# Designing a minibinder for an Acinetobacter acetyltransferase

The target is an acetyltransferase from Acinetobacter, possibly a single domain of it.

Target sequence: MAYFSLSFKEVTLNPEKVSRTLIRKLDGFSKHATTVKAFLIGQIGKNSLVADNPLCLQDILKEAYNAIAQAQALVGGRIVILECEDTPKLIELYERHGYKILEIAEESSLKTMYTSIIE

The binder is a 79-residue minibinder.

Starting sequence: DDDFLSLLGLTEEELRRPNFFFIFVLRDGNFRAAIAIFRRNGRWPLEFELNGNVRPHIARTPREVFRLIRDFFREIRRQ

In silico complex, binder last:
């Protein structure tokens, strides 16, 4: 059994760690934005795939990106985020899939990582 | 059930955001279930998918959204 969720949320950036250039890229308009709007792919890092019918990360992301492409026309949005455990192997895994660490203001045991859906 | 609802992490505050939407997908072999929830005109259109069969609903309150989700999870368990 494998699952994921997809939602749309505002994320508060850490202004001491995120450059104004990056803020403008993420917001699309203002380098002084304190929050950015993102598609959140949830539940990926919380549950293991079951052995008898595993769904690999590539398949999960492909299905999520297809849903995001349809939703983007309705709500907008420029980035996709996810939350993963702060381990080198997981961070490297998501980096191979195009994600980068996003420094947010909220303190959490999880790392927020992002990728852009607008090129 | 409340366990699945807790897994989704939905709150009334989130449901009331103007750009709210929520999609949940569950797969287990050839079994597929999905929930899509939107915010539109003060209401929440929902779609529940079970193995390709989609049933639409419209909720007028967050309480109705949560009730419909719970009913769907109960249906999934009977599968």
């Amino acid at each position: 059994m494998a699952y994921f969720s997809l939602s749309f949320k505002e994320v508060t950036l850490n202004p001491e760690k995120v450059s104004r250039t990056l803020i403008r890229k993420l917001d699309g308009f203002s380098k002084h934005a304190t929050t950015v709007k993102a598609f959140l792919i949830g539940q990926i890092g919380k549950n293991s795939l079951v052995a008898d019918n595993p769904l690999c990360l590539q398949d999960i992301l492909k299905e999520a990106y297809n849903a995001i492409a349809q939703a983007q026309a309705l709500v907008g949005g420029r980035i996709v985020i996810l939350e993963c455990e702060d381990t080198p192997k997981l961070i490297e895994l998501y980096e191979r899939h195009g994600y980068k660490i996003l420094e947010i203001a909220e303190e959490s045991s999880l790392k927020t990582m992002y990728t852009s859906i607008i090129e | 059930d409340d366990d699945f609802l807790s897994l989704l992490g939905l709150t009334e505050e989130e449901l009331r955001r103007p750009n709210f939407f929520f999609i949940f997908v569950l797969r287990d072999g050839n079994f597929r279930a999905a929930i899509a929830i939107f915010r539109r005109n003060g209401r929440w259109p929902l779609e529940f998918e079970l193995n390709g069969n989609v049933r639409p609903h419209i909720a007028r309150t967050p309480r109705e959204v949560f009730r419909l989700i719970r009913d769907f999870f109960r249906e999934i368990r009977r599968q």

The site comprises the target's strand from Ala2 to Lys9, a neighbouring helix bearing Glu63, Ala71 and Val75, and nearby Phe39 and Gln43. The binder's first strand pairs with that target strand through backbone hydrogen bonds. All structures and outcomes here are computed; none is measured.

Each candidate is made from, and compared with, the best design so far, called the template. Substitutions are always in the binder.

## Candidate 1

With leucine in place of Phe21 and glutamine in place of Ala34, is the binder predicted to lose affinity? No, it gains a great deal.

On the first strand, Phe21 touches target Leu6, Ser7, Phe8, Phe39, Ala71 and Val75, whereas leucine settles against Leu6 and Ala71. Gln34, on the second strand, makes no steady contact, but binder Phe38 now reaches target Leu74. A smaller hydrophobic residue may seat the sheet better, though neither substitution is tested alone. This becomes the template.

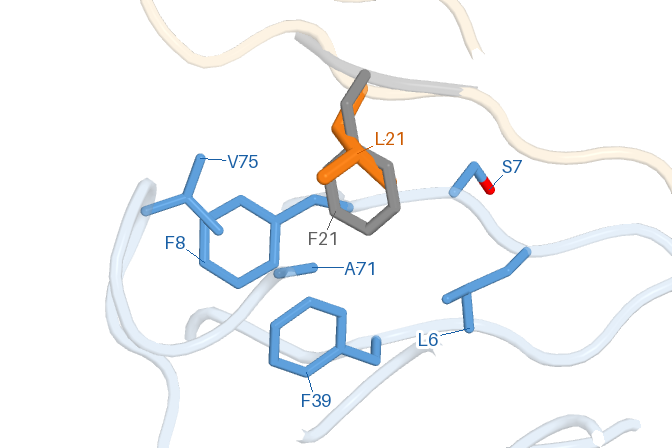
Leucine in place of Phe21 near target Leu6, Phe8, Ala71 and Val75, with the old side chain gray, the new one orange and target residues blue. The close-ups each come from a single predicted structure, whose polar contacts are dashed; some don't hold up in repeat predictions, and the text doesn't count them.

## Candidate 2

Do asparagine in place of Phe22 and valine in place of Arg27 reduce predicted affinity? Yes, they reduce it.

Phe22 rests on target Ser5, while asparagine only grazes Leu6 and Ser7. Valine keeps the backbone bond to target Ala2 but gives up arginine's salt bridge with Glu63. Either loss could matter, and the template stays.

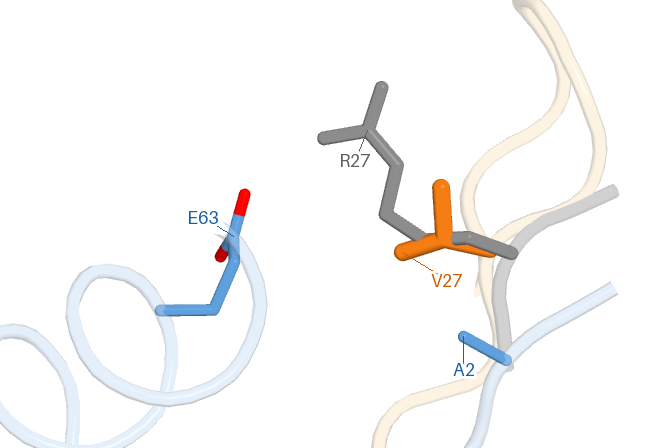
Valine in place of Arg27, with target Ala2 and Glu63.

## Candidate 3

Which way does predicted binding move with valine in place of Asn19, histidine in place of Phe24 and tyrosine in place of Arg27? Sharply downward.

In the template, these binder residues meet target Phe8, Tyr3, and Ala2 and Glu63, respectively. The candidate has no reliable modelled placement, so its contacts cannot identify a cause. All three substitutions are dropped.

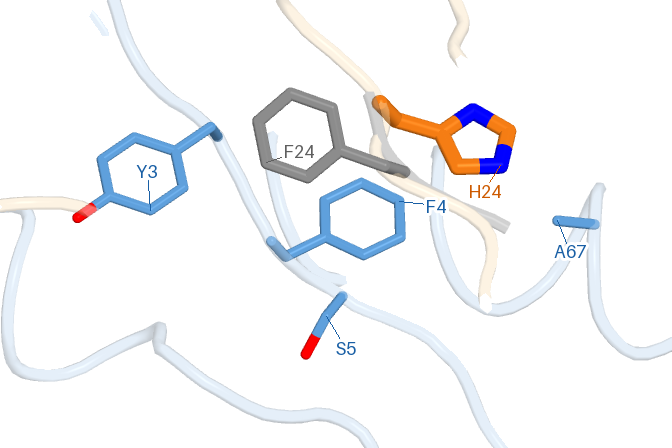
Histidine in place of Phe24, with target Tyr3, Phe4, Ser5 and Ala67.

## Candidate 4

Is the binder predicted to be worse with arginine in place of Leu8? No, it binds about the same.

Leu8, in the first helix, only brushes target Gln43. Arginine brings a positive charge near target Lys46, and binder Leu7 loses its backbone hydrogen bond to Gln43. This edge of the interface seems forgiving, but the template stays.

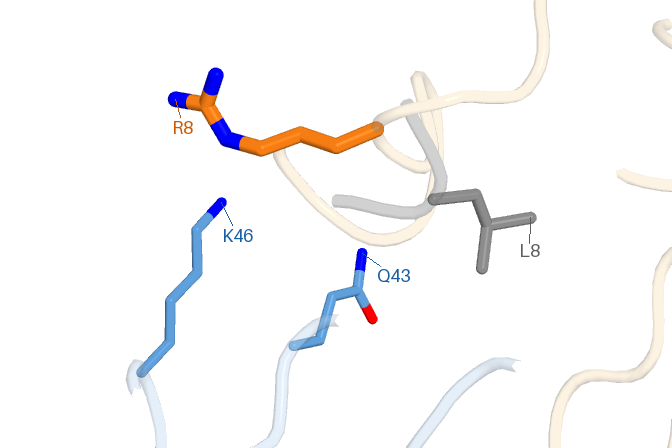
Arginine in place of Leu8 near target Gln43 and Lys46, with the old binder laid onto the new pose.

## Candidate 5

Does the variant with methionine in place of Arg27 lose predicted affinity? No, it gains affinity.

The salt bridge with target Glu63 goes, the backbone bond to Ala2 remains, and methionine lies against Ala2, Phe4 and Glu63. Covering this partly nonpolar patch is probably worth more than the ion pair, whose charges are costly to take out of water. This becomes the template.

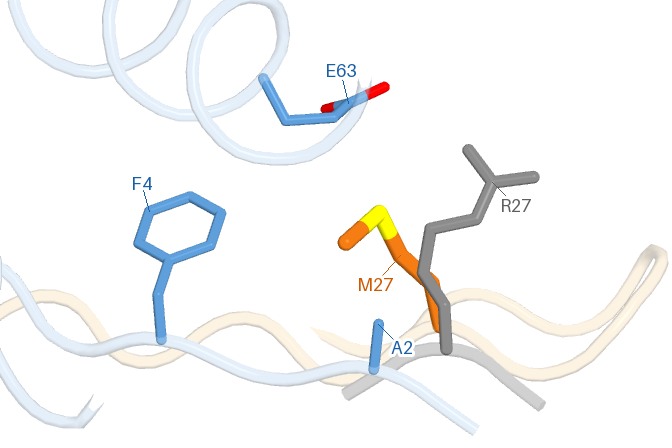
Methionine in place of Arg27, with target Ala2, Phe4 and Glu63.

## Candidate 6

Does methionine in place of Leu7 reduce predicted affinity? No, it leaves it about as it is.

This first-helix position keeps its backbone hydrogen bond to target Gln43, and methionine adds contact with Tyr3. The extra contact brings no evident benefit, so leucine stays.

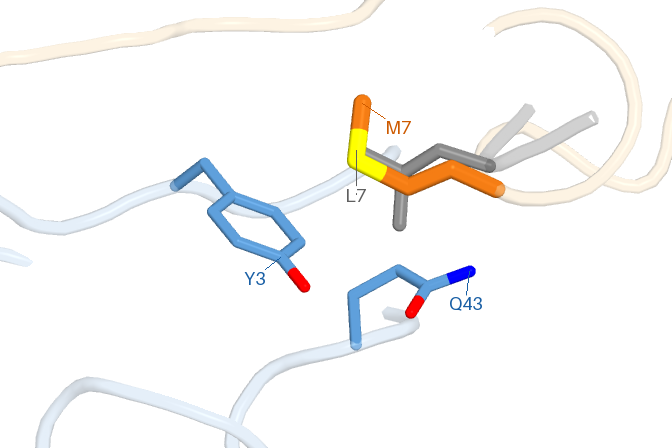
Methionine in place of Leu7, with target Tyr3 and Gln43.

## Candidate 7

In which direction does predicted binding shift with methionine in place of Leu7 and phenylalanine in place of Met27? Neither, to any clear degree.

Met7 again touches target Tyr3. Phe27 keeps methionine's contacts and extends to target Leu55 and Ile60. Binder Arg17 also bonds to the backbone of target Phe8, and binder Phe31 meets target Met1. The ring fits, but these additions do not explain the level outcome. The template stays.

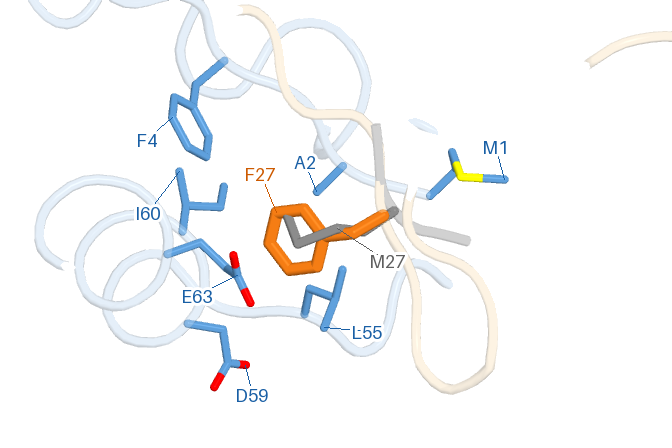
Phenylalanine in place of Met27, with target Ala2, Phe4, Leu55, Ile60 and Glu63.

## Candidate 8

With lysine in place of Leu21 and isoleucine in place of Met27, is this a worse binder than the template? Yes, it is predicted to bind far worse.

Leu21 sits against target Ala71 and Val75, and Met27 against Ala2, Phe4 and Glu63. The candidate cannot be placed with confidence. A charge on the nonpolar patch at position 21 is a plausible cause, but branched isoleucine may contribute. Both are dropped.

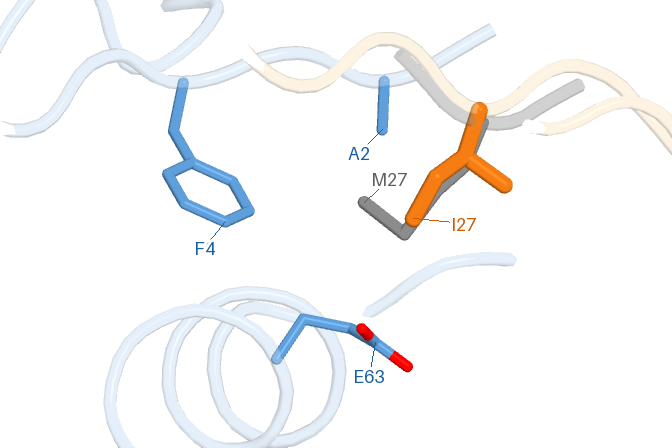
Isoleucine in place of Met27, with target Ala2, Phe4 and Glu63.

## Candidate 9

Is predicted affinity lost with valine in place of Ile23 and glutamine in place of Asp28? No, it is preserved.

Valine, also branched and suited to a strand, keeps both the backbone bond and the packing with target Leu6. Glutamine touches target Met1 as aspartate does. The interface changes little, and the template stays.

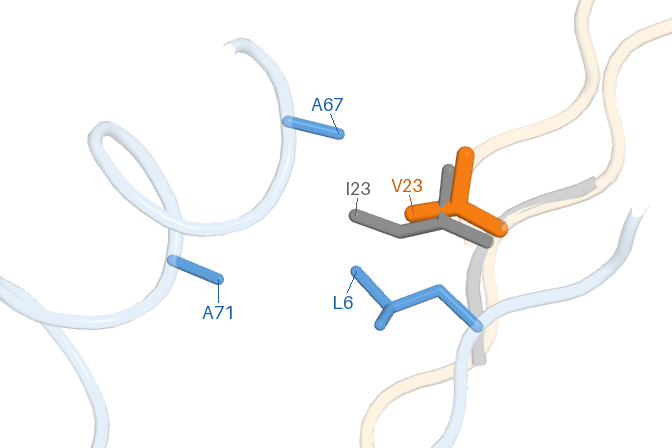
Valine in place of Ile23, with target Leu6, Ala67 and Ala71.

## Candidate 10

Do glutamate in place of Asp28 and leucine in place of Phe38 reduce predicted affinity? No, it stays about level.

Glu28 still meets target Met1, and Leu38, on the second strand, still meets target Leu74. The first remains acidic and the second hydrophobic, which may be why little changes. Neither is carried forward.

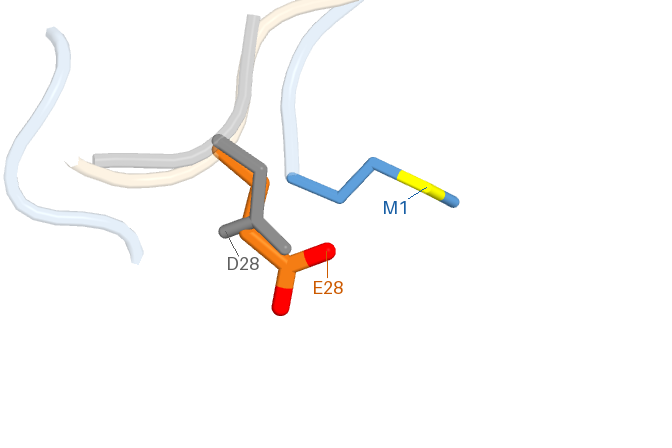
Glutamate in place of Asp28, with target Met1.

## Candidate 11

Which way does predicted binding go with phenylalanine in place of Met27, serine in place of Asp28 and methionine in place of Ala36? Upward: it improves.

Phe27 adds target Asp59 and Ile60 to methionine's contacts, and Ser28 stays against target Met1. On the second strand, Met36 just reaches target Gln70 and Leu74, where alanine makes no steady contact. Broader coverage of the helix may help, but Phe27 brings no gain in candidate 7, so the credit belongs to the combination. This becomes the template.

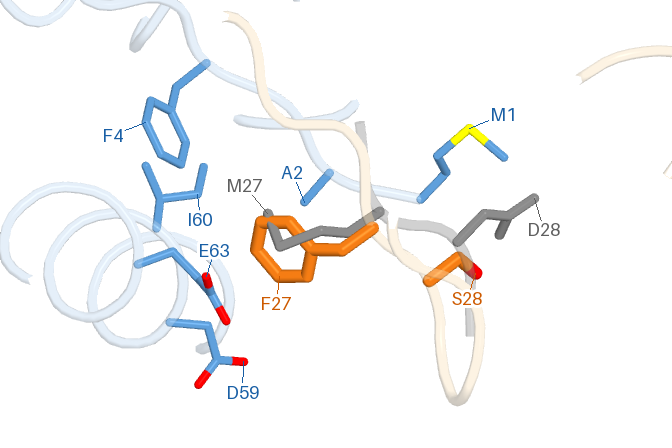
Phenylalanine in place of Met27 and serine in place of Asp28, with target Met1, Phe4, Asp59, Ile60 and Glu63.

## Candidate 12

Is the binder predicted to be worse with methionine in place of Leu7 and histidine in place of Pro45? No, it binds about the same.

Met7 keeps the bond to target Gln43 but lacks the Tyr3 contact that leucine makes in this template. Position 45, on the third strand, has no steady contact either way. New contacts elsewhere, with target Phe8, Gln70 and Leu74, bring no net gain. The template stays.

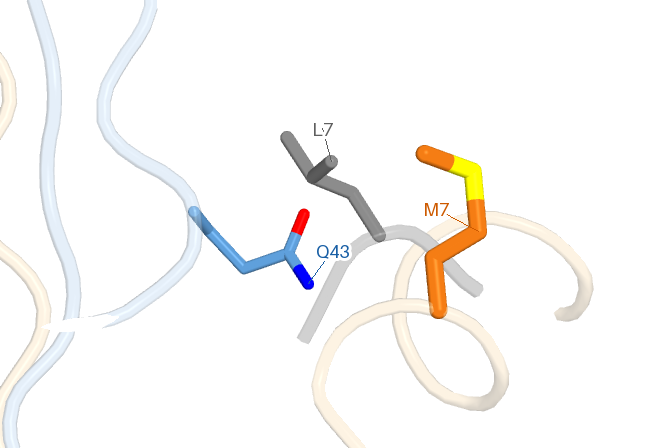
Methionine in place of Leu7 near target Gln43, with the old binder laid onto the new pose.

## Candidate 13

Does the variant with asparagine in place of Phe24 lose predicted affinity? Yes, affinity is lost.

Phe24 lies against target Tyr3 and Phe4. Asparagine offers only a hydrogen bond to the Phe4 backbone, and binder Leu7 and Leu26 also lose touch with Tyr3, despite new contacts at target Phe8. The ring probably organizes a hydrophobic cluster that a small polar group cannot sustain. Phe24 stays.

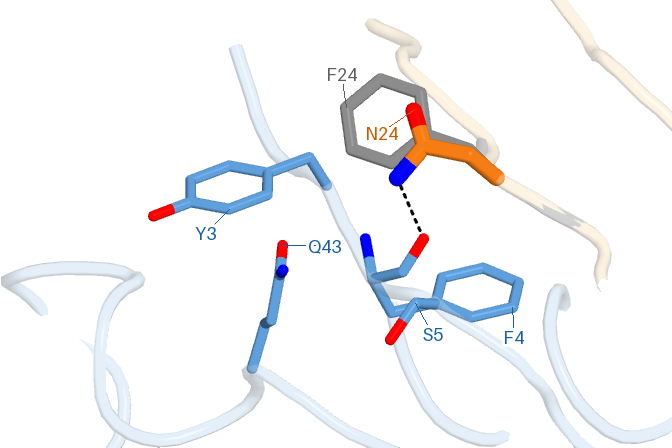
Asparagine in place of Phe24, with target Tyr3, Phe4, Ser5 and Gln43.

## Candidate 14

Do methionine in place of Leu7 and glutamate in place of Gly29 reduce predicted affinity? No, they leave it much as it is.

Met7 keeps target Tyr3 but loses the bond to Gln43, while loop position 29 has no steady contact before or after. Binder Leu26 leaves Tyr3, and binder Leu21 and Gln34 gain target Phe8 and Gln70. These shifts may cancel. The template stays.

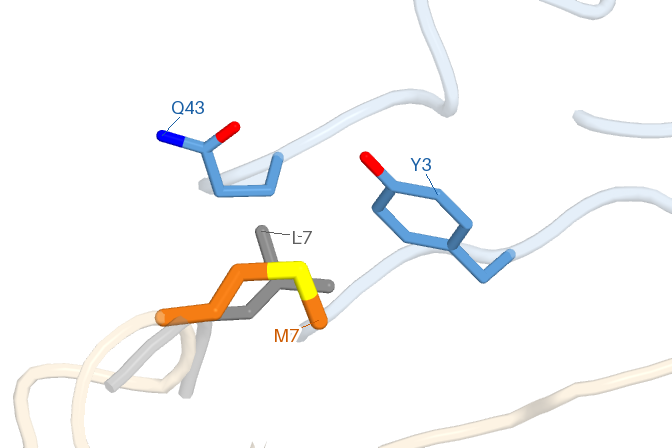
Methionine in place of Leu7, with target Tyr3 and Gln43.

## Candidate 15

Where does predicted binding move with methionine in place of Leu8? It shows no clear change.

Leucine has no steady contact here, and methionine merely skims target Gln43. Elsewhere, hydrogen bonds to target Phe8 and Gln70 appear as binder Leu26 leaves Tyr3. Position 8 again looks peripheral, and leucine stays.

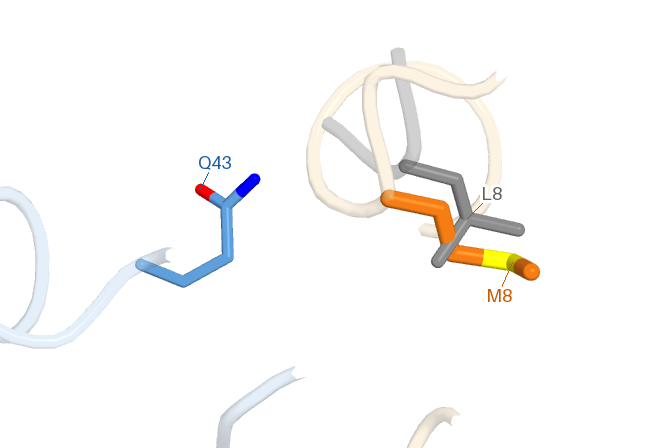
Methionine in place of Leu8, with target Gln43.

## Candidate 16

Is the binder predicted to be worse than the template with valine in place of Ile69? No, it binds about the same.

Neither residue, in the third helix, steadily touches the target, so removing a methyl group plausibly matters little, although binder Asn19 picks up target Phe8. The template stays.

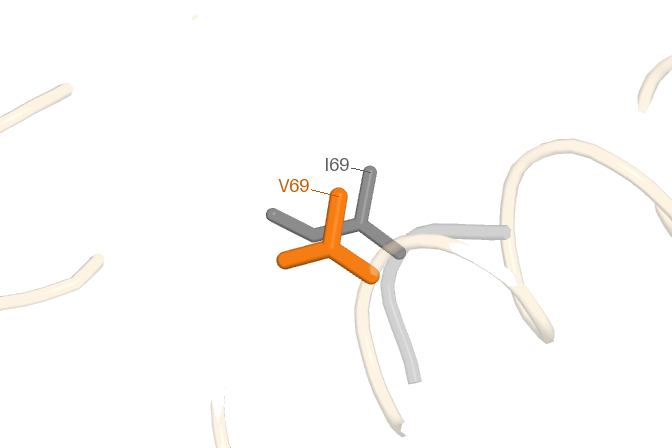
Valine in place of Ile69, with no target residue close enough to be drawn.

## Candidate 17

Does the variant with glutamate in place of Ile23 lose predicted affinity? Yes, it loses a great deal.

Isoleucine packs against target Leu6 and Ala67. Glutamate keeps the Leu6 contact and backbone bond but loses Ala67, and binder Phe38 leaves target Leu74. A new backbone bond from binder Leu21 to target Phe8 does not compensate. Since valine is tolerated in candidate 9, the likely problem is a charge in nonpolar surroundings. Ile23 stays.

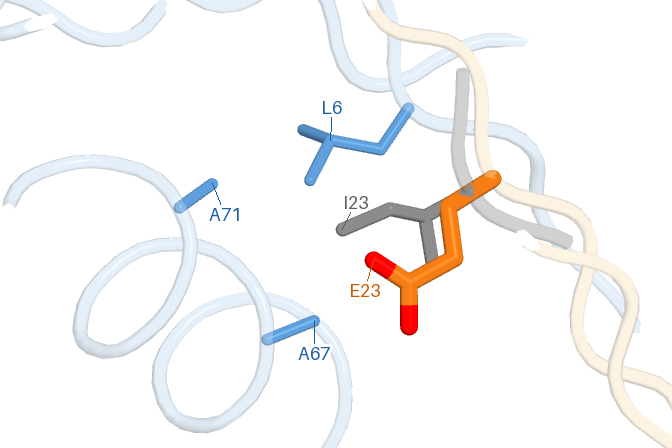
Glutamate in place of Ile23, with target Leu6, Ala67 and Ala71.

## What this target wants

The best design is candidate 11, which carries Leu21, Phe27, Ser28, Gln34 and Met36. It is predicted to bind far better than the start, with a confidently modelled interface.

Final sequence: DDDFLSLLGLTEEELRRPNFLFIFVLFSGNFRAQIMIFRRNGRWPLEFELNGNVRPHIARTPREVFRLIRDFFREIRRQ

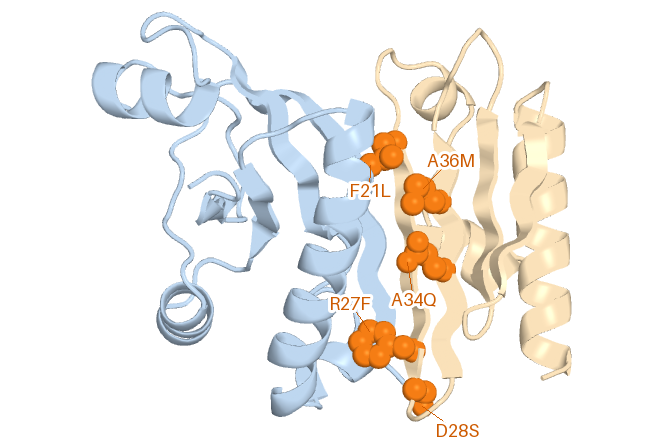
The final complex, with the target pale blue, the binder pale orange and side chains that differ from the start as orange spheres.

The predictions favor a hydrophobic binder strand whose positions 23, 25 and 27 pair with the backbone of target Leu6, Phe4 and Ala2. They favor leucine at 21 against target Phe39, Ala71 and Val75, isoleucine or valine at 23, phenylalanine at 24 against Tyr3 and Phe4, and methionine or phenylalanine at 27 in preference to arginine. Binder Arg32 keeps its salt bridge with target Glu63, and a hydrophobic residue at 38 covers Leu74. Binder positions 7, 8 and 28 are permissive among the residues tried.

The predictions argue against a negative charge at 23 and a small polar residue at 24. Less certainly, because other substitutions accompany them, they disfavor lysine at 21, asparagine at 22 and valine or isoleucine at 27.